# Design review: an antibody Fv against copper chaperone CopZ

Target, copper chaperone CopZ: MAEATLQVEGMTCNHCKMSVEKALRGLEGITAVAVDLAAKTAHVTYDPAKVNLEAMKKAVAEAGYEVK

Starting Fv, numbered sequentially along each chain: VH: QVQLPESGPRLVKPSETLSLTCSVSGEMDEDDPQNFTWIRQHPGKGLEWIGNIYFHGGTFYSPSLKTRLTISIDTSKNQFYLRLNSATAADTAVYYCARRVVLFYGDGNTIRIKEVWGQGTTVTVSS VL: DIVMTQSPLSLPVTPGEPASISCRSSQSELSSNSLILLDWYLQKPGQSPQLLIYLNSDRESGVPDRFSGSGSGTYFTLKISRVEAEDVGVYYCMQYYRRRRTFGQGTKVEIK

A model of the two together, with the target as the first chain:
Amino acid sequence: MAEATLQVEGMTCNHCKMSVEKALRGLEGITAVAVDLAAKTAHVTYDPAKVNLEAMKKAVAEAGYEVK
Amino acid sequence: QVQLPESGPRLVKPSETLSLTCSVSGEMDEDDPQNFTWIRQHPGKGLEWIGNIYFHGGTFYSPSLKTRLTISIDTSKNQFYLRLNSATAADTAVYYCARRVVLFYGDGNTIRIKEVWGQGTTVTVSS
Amino acid sequence: DIVMTQSPLSLPVTPGEPASISCRSSQSELSSNSLILLDWYLQKPGQSPQLLIYLNSDRESGVPDRFSGSGSGTYFTLKISRVEAEDVGVYYCMQYYRRRRTFGQGTKVEIK
């Protein structure tokens, strides 16, 4: 299992946090997502054989946020 | 086929509010990331983005319309709305709504996008 | 705001020949994290716009593989490998970086 911390711009409220969490959890291979709204980060535990950072970035972008 | 009919008054008097409803056929699945867009097209011109509303997120407006513009959603009715206050002749256009849904597939490296547009409705602002 | 400039604005084509449409952004932020938030649309005569290409290079379901998108930085291209009569209409690029959407001014493709 691998871990990554994504810097996610545009999160301002709990609905933003929930939207980012749902988008990331929708990807196969994601095992845990923890969003820190104050730090504007998403910490992700994932199987690198099943999912990559590019897919995570696409999912977050289509939810209306941006990974830096 | 999924349909997104736009409805509302087709003739609006200057200074009044332009109000449109976009109805989404079928059930809105809360688990799929999705957003809803209003776009307009002036006679003989290109496409102009009006604004978006995300299913669980915020609303985003074109800077040129922001002070007059409200976009909202009622998920229990499968409808989303456009209100544009203080209409002028410059607001005469075809108005489109669109729904964009992120669909996930099992290989984890792929996402797919589905986007459906309504047929458009002409709104004329005239006395 | 990001301005999207399309070229050419009018593109007369002969069926069976290739066609290319470019779209240039006023800012490079579209590519800043290797993720390119750029779509291509076609509006056929008398119809609503339809999505062709999303995320720069991914075709929507049912779009023929003669359509391809590419590009990076500030310059993006839609190519039609062999134009068919049904491909006439106005093509738009659209960027959605930072959740603001900007369309190009459109490229009218018509049979000459």

All structures here are predicted, and the verdicts on binding are computed from them, not measured.

## Heavy P33L

Heavy P33L is predicted to stabilize the complex relative to the starting design. In CDR-H1, proline contacts only target A23, while leucine also reaches target E62 and A63. Broader coverage of the helices probably explains the gain, and this mutant becomes the incumbent.

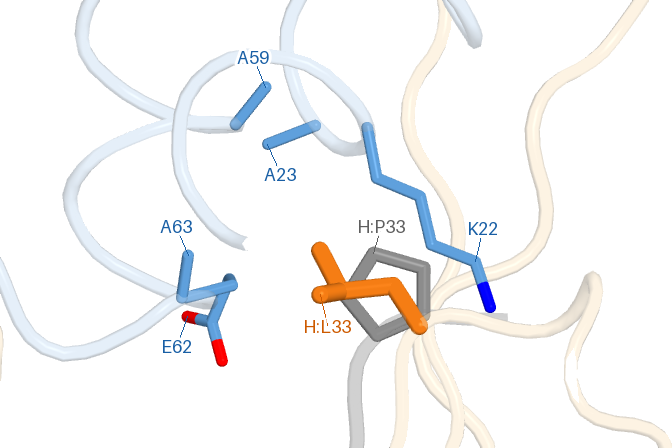
Heavy P33L, with the old side chain gray, the new one orange, and target K22, A23, A59, E62 and A63 blue. In every panel, a dashed line is a polar contact in that particular model; the text counts only contacts that most of the models share.

## Heavy I111D and light L55K

Heavy I111D with light L55K is predicted to destabilize the complex severely. Both original residues rest against target K58, and the mutant cannot be placed reliably. Introducing charges into this nonpolar packing is a plausible cause, though neither mutation is tested alone.

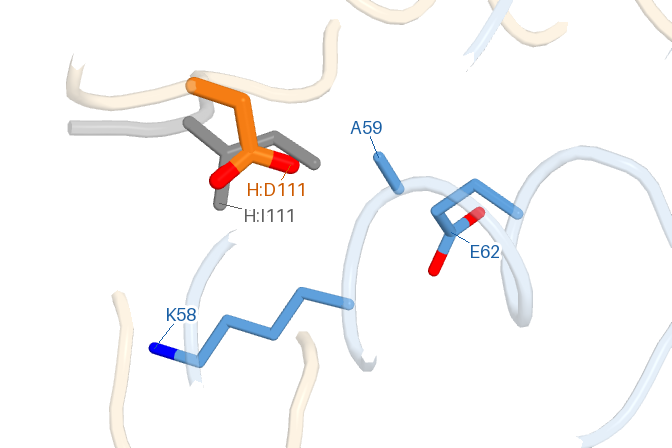
Heavy I111D, overlaid on the earlier pose, with target K58, A59 and E62.

## Light R99G

Light R99G leaves predicted stability about the same and is not kept. This CDR-L3 position largely loses its contact with target G64, while heavy D31 gains a salt bridge to target K22. The arginine seems dispensable, or rearrangements elsewhere compensate.

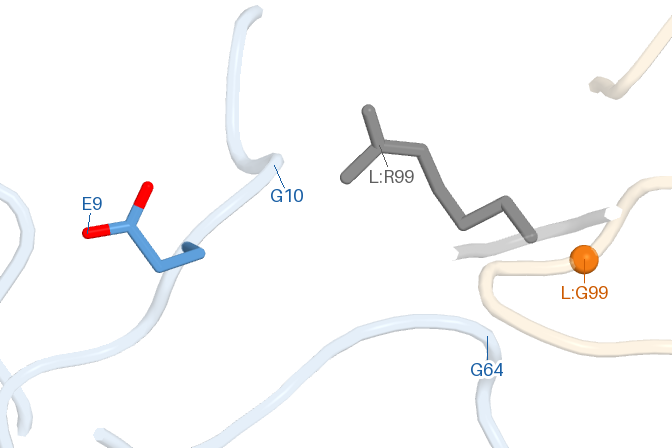
Light R99G with target E9, G10 and G64.

## Heavy Y105L

Heavy Y105L makes no appreciable difference to predicted stability, so the incumbent stays. Tyrosine and leucine both merely graze target E28, suggesting that this CDR-H3 side chain contributes little.

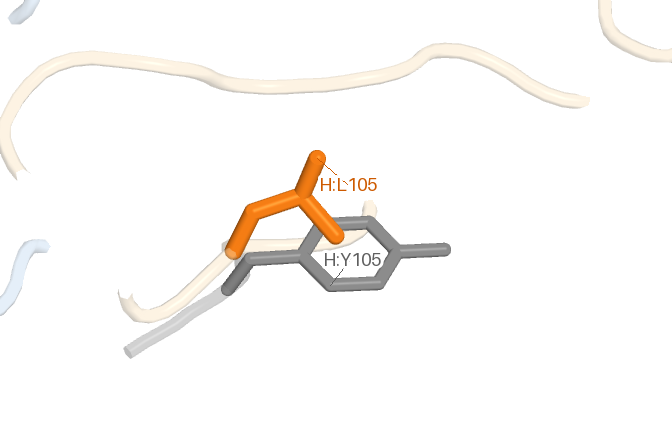
Heavy Y105L, with no target residue near enough to draw.

## Heavy D32N

Heavy D32N is predicted to be neutral and is set aside. This CDR-H1 residue loses its backbone hydrogen bond to target K22, but heavy Y54 gains a bond to the backbone of target E62. The changes may offset each other.

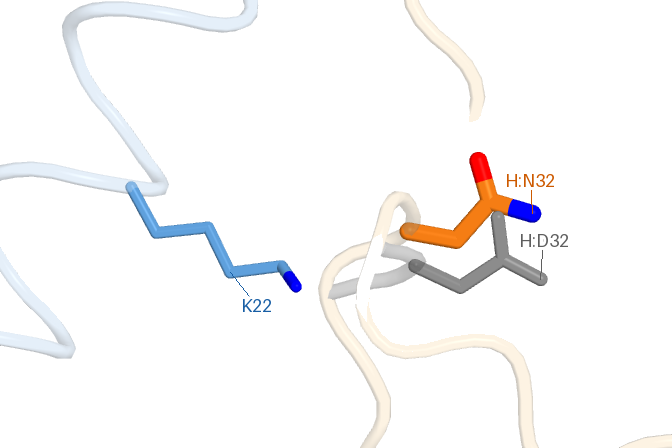
Heavy D32N with target K22.

## Heavy N35H, G108S, N109S and light Y97F

Together, heavy N35H, G108S and N109S and light Y97F are predicted to stabilize the complex, and all four enter the incumbent. In CDR-H3, heavy S108 forms a backbone-to-backbone hydrogen bond with target E28, and heavy position 109 trades its bonds to target N52 for one to the backbone of target K50.

Heavy H35 has no lasting contact, and light F97 loosens against target E66. Better anchoring of CDR-H3 is a reasonable reading, but no single mutation can take the credit.

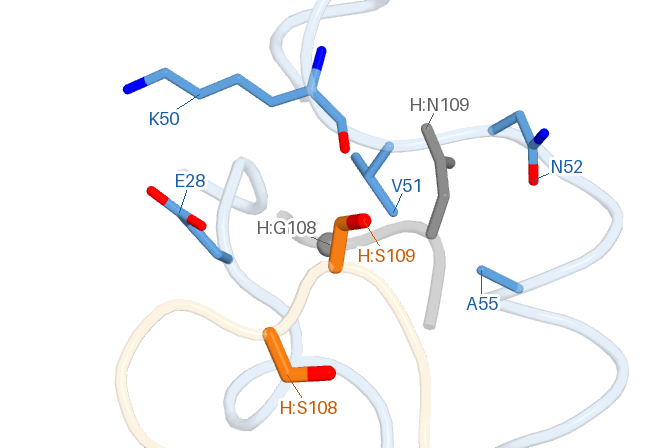
Heavy N109S and G108S with target E28, K50, V51, N52 and A55.

## Light L38V, D58S, E60Y and R99G

Strong destabilization is predicted for light L38V, D58S, E60Y and R99G, which are discarded. CDR-L2 loses the salt bridge from light D58 to target K58, light G99 lacks arginine's hydrogen bond to target G64, and the pose shifts. Light positions 38 and 60 have no persistent contact before or after. Since light R99G alone is neutral in an earlier background, suspicion falls on the salt bridge, though indirect effects on the loops remain possible.

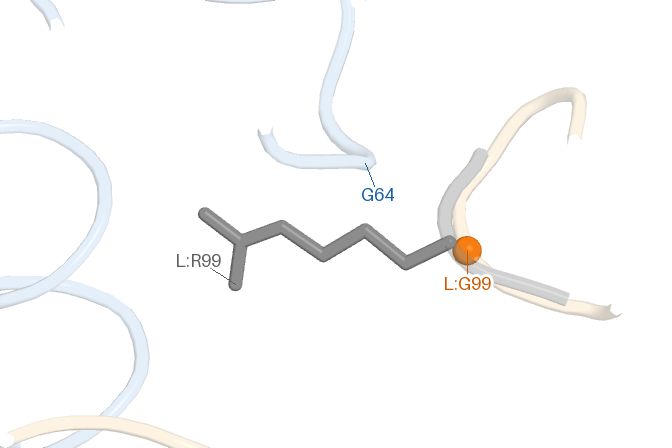
Light R99G near target G64, with the old binder overlaid on the new pose.

## Heavy Y54F, H56F, F104L and I111P

Heavy Y54F, H56F, F104L and I111P are predicted to destabilize the complex greatly, and no dependable pose emerges. In the incumbent, which stays, heavy Y54 and H56 meet target G64 and H15, respectively. Heavy F104 covers target A23, G26 and L27, and heavy I111 covers target K58, A59 and E62. Leucine offers less surface than phenylalanine and proline may distort CDR-H3, but the effects cannot be separated.

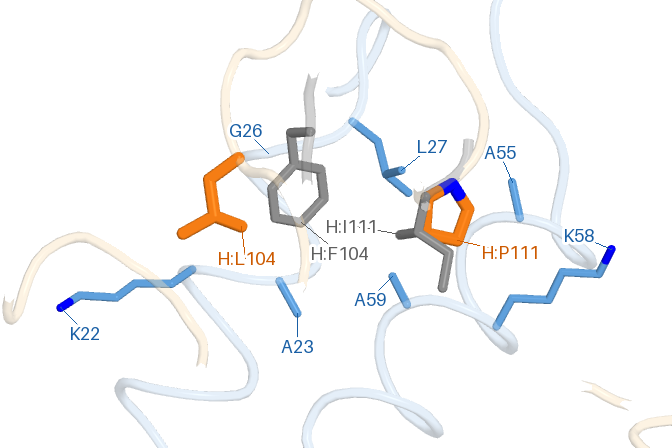
Heavy I111P and F104L with target A23, G26, L27, K58 and A59.

## Heavy G58R and V102L

Heavy G58R with V102L is predicted to stabilize the complex and becomes the incumbent. Where glycine offers no stable contact from CDR-H2, arginine lies against target Y65 and hydrogen-bonds to it and to the backbone of target G64. In CDR-H3, leucine keeps target E62 and adds target A59. Either longer side chain may help by reaching unused surface.

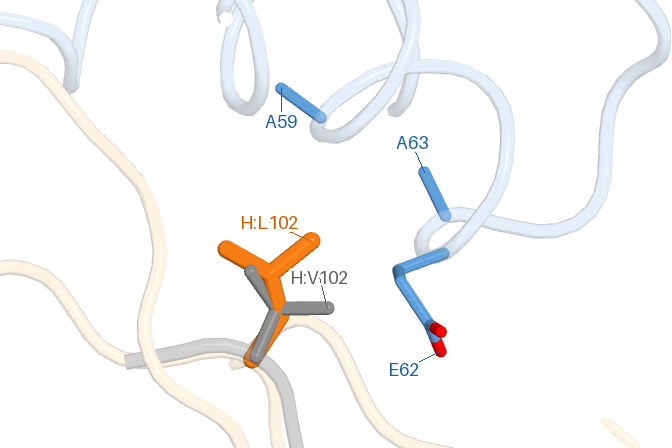
Heavy V102L with target A59, E62 and A63.

## Heavy R58W, D107R, S109R and light S34A

Combining heavy R58W, D107R and S109R with light S34A is predicted to destabilize the complex sharply, so the incumbent holds. Tryptophan contacts target C16 and Y65 but forfeits arginine's hydrogen bonds. Heavy R109 adds contacts around target E28, A49 and K50, while heavy R107 and light A34 remain peripheral. The lost bonds, or added positive charge near target K50, may outweigh the new packing.

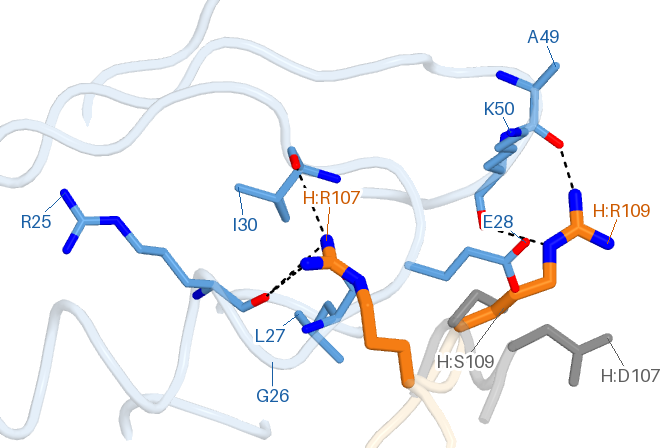
Heavy S109R and D107R with target R25, E28, A49 and K50.

## Heavy I113P and light S32N, D58S, R99Y

Heavy I113P with light S32N, D58S and R99Y is predicted to destabilize the complex and is dropped. Proline withdraws from target E62, light N32 loses serine's hydrogen bond to target E66, and the salt bridge to target K58 disappears again. Light Y99 engages target Y65 and the backbone of target E66, apparently too little to compensate.

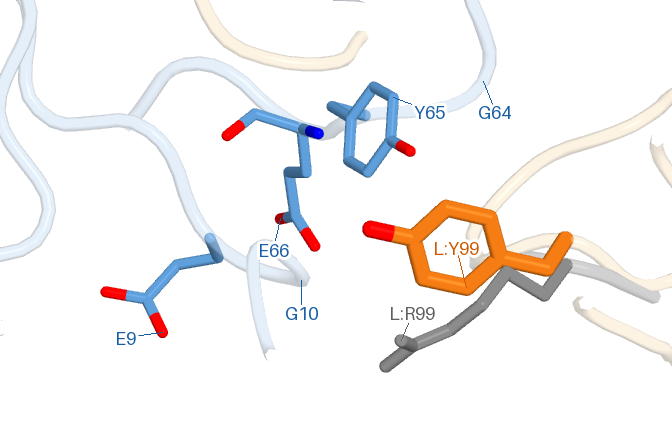
Light R99Y with target G64, Y65 and E66.

## Heavy I111V and light N33T

Heavy I111V with light N33T is predicted to destabilize the complex markedly, and neither is kept. Valine retains target K58 but exchanges target A59 and E62 for A55. In CDR-L1, threonine settles against target E66, whereas asparagine only skims target V67. The whole pose moves, suggesting that even modest shape changes at one or both sites upset the fit.

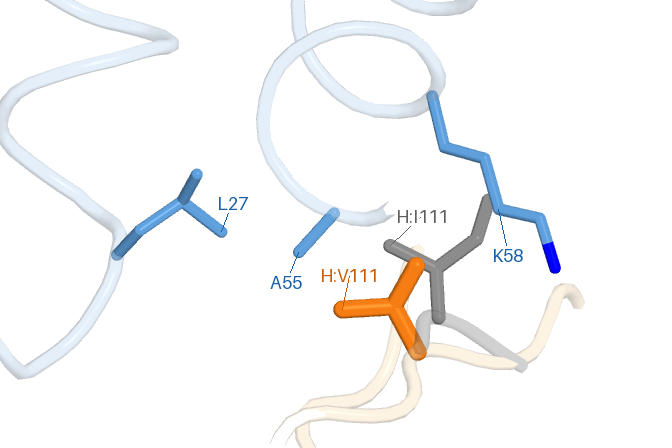
Heavy I111V near target L27, A55 and K58, with the old binder overlaid on the new pose.

## Light R99N

On its own, light R99N is predicted to stabilize the complex and is carried forward. The incumbent's arginine has no consistent target contact, whereas asparagine hydrogen-bonds to the backbone of target G64. A short, neutral amide may fit better now that heavy R58 occupies the same target loop. Neighbouring light R98 also gains packing against target E66, although it approaches the like-charged target K68.

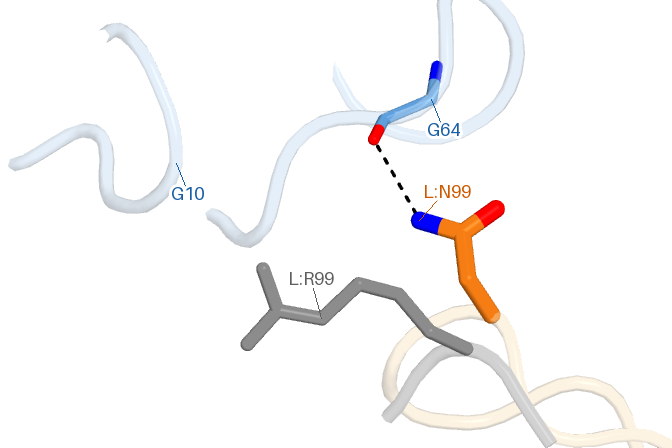
Light R99N with target G10 and G64.

## Heavy Y54F and H56D

The models predict that heavy Y54F with H56D destabilizes the complex, leaving the incumbent in place. Phenylalanine keeps target G64 and adds target A63, and aspartate still meets target H15. These contacts do not explain the loss.

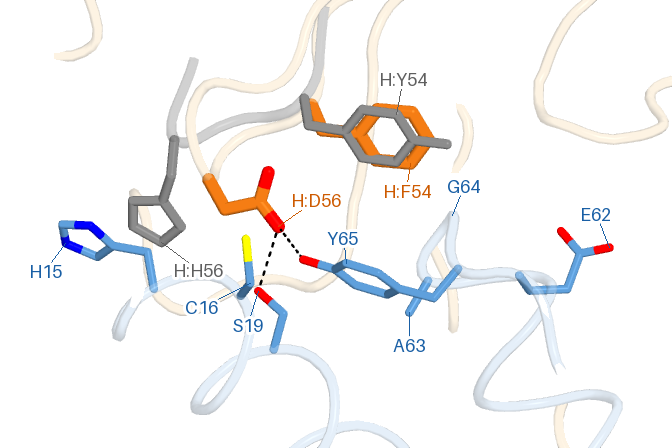
Heavy H56D and Y54F with target H15, A63 and G64.

## Heavy T110Q

Predicted stability is essentially unchanged by heavy T110Q, which is not adopted. Both side chains only brush target L27, consistent with a peripheral CDR-H3 position.

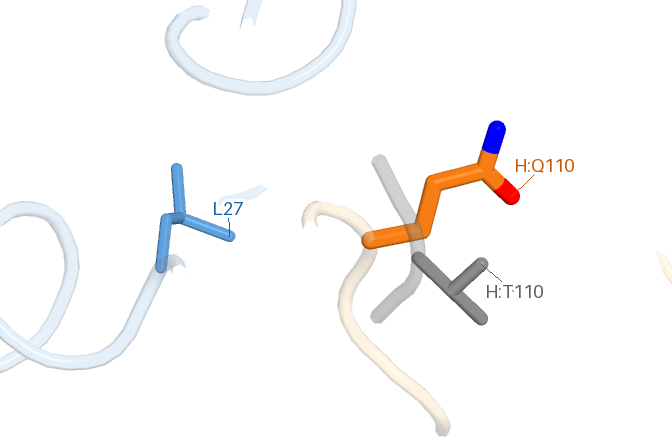
Heavy T110Q with target L27.

## Heavy F104M, G106Y and light D58W, N99H

Heavy F104M and G106Y with light D58W and N99H are predicted to destabilize the complex severely and are rejected. Methionine loses phenylalanine's contact with target L27, and tryptophan cannot form the salt bridge to target K58. Those losses are the likelier causes, since light H99 preserves the bond to target G64 and heavy position 106 stays marginal beside target E28.

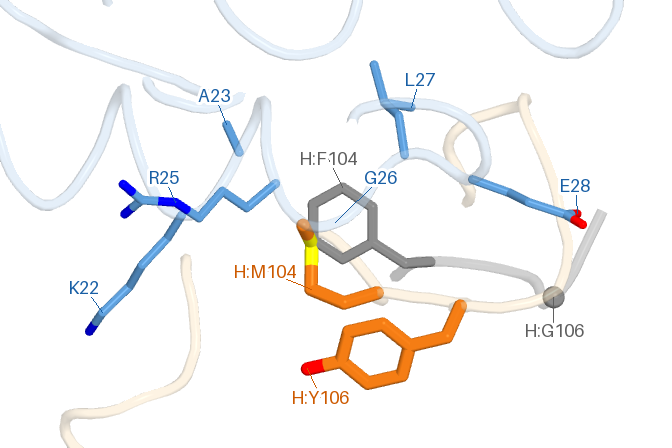
Heavy F104M and G106Y with target A23, G26, L27 and E28.

## Heavy P33L, N35H, G58R, V102L, G108S, N109S and light Y97F, R99N

The best design is the incumbent established by light R99N, which carries these eight mutations. Its interface is modelled with confidence, and its complex is predicted to be far more stable than the starting one.

Final Fv: VH: QVQLPESGPRLVKPSETLSLTCSVSGEMDEDDLQHFTWIRQHPGKGLEWIGNIYFHGRTFYSPSLKTRLTISIDTSKNQFYLRLNSATAADTAVYYCARRVLLFYGDSSTIRIKEVWGQGTTVTVSS VL: DIVMTQSPLSLPVTPGEPASISCRSSQSELSSNSLILLDWYLQKPGQSPQLLIYLNSDRESGVPDRFSGSGSGTYFTLKISRVEAEDVGVYYCMQYFRNRRTFGQGTKVEIK

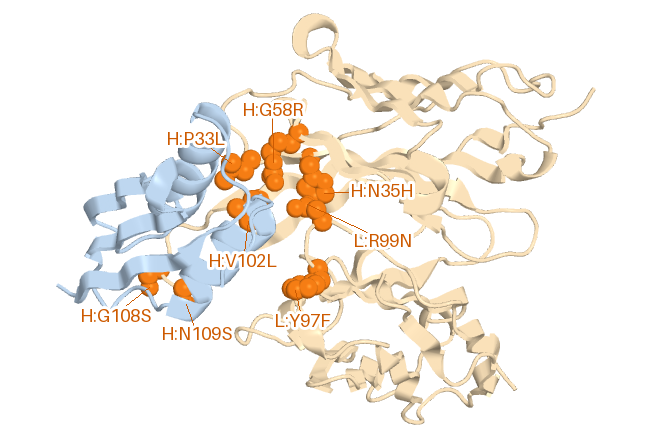
The final complex, with the target pale blue, the binder pale orange and side chains that differ from the start as orange spheres.

## What CopZ wants from a binder

The predictions favor nonpolar packing across both target helices: leucine at heavy 33 and phenylalanine at heavy 104 around target A23, and heavy L102, I111 and I113 with light L35 and L55 along target K57 to E62. Complementary charges accompany this patch, with light D58 pairing with target K58 and heavy R100 with target E62, which also hydrogen-bonds to light Y96.

At the target's G64–Y65 loop, the models favor hydrogen-bond donors, specifically arginine at heavy 58 and asparagine at light 99. Serines at heavy 108 and 109 appear to suit the target backbone at E28 and K50. Only heavy P33L and light R99N are shown to help individually, and the mutations tried at heavy 32, 105 and 110 change little.

The predictions argue against removing light D58, replacing heavy F104 or I111, altering heavy Y54 and H56 together, or putting proline into the contacting stretch of CDR-H3. Each warning rests on mutants with several mutations, so the individual costs remain uncertain.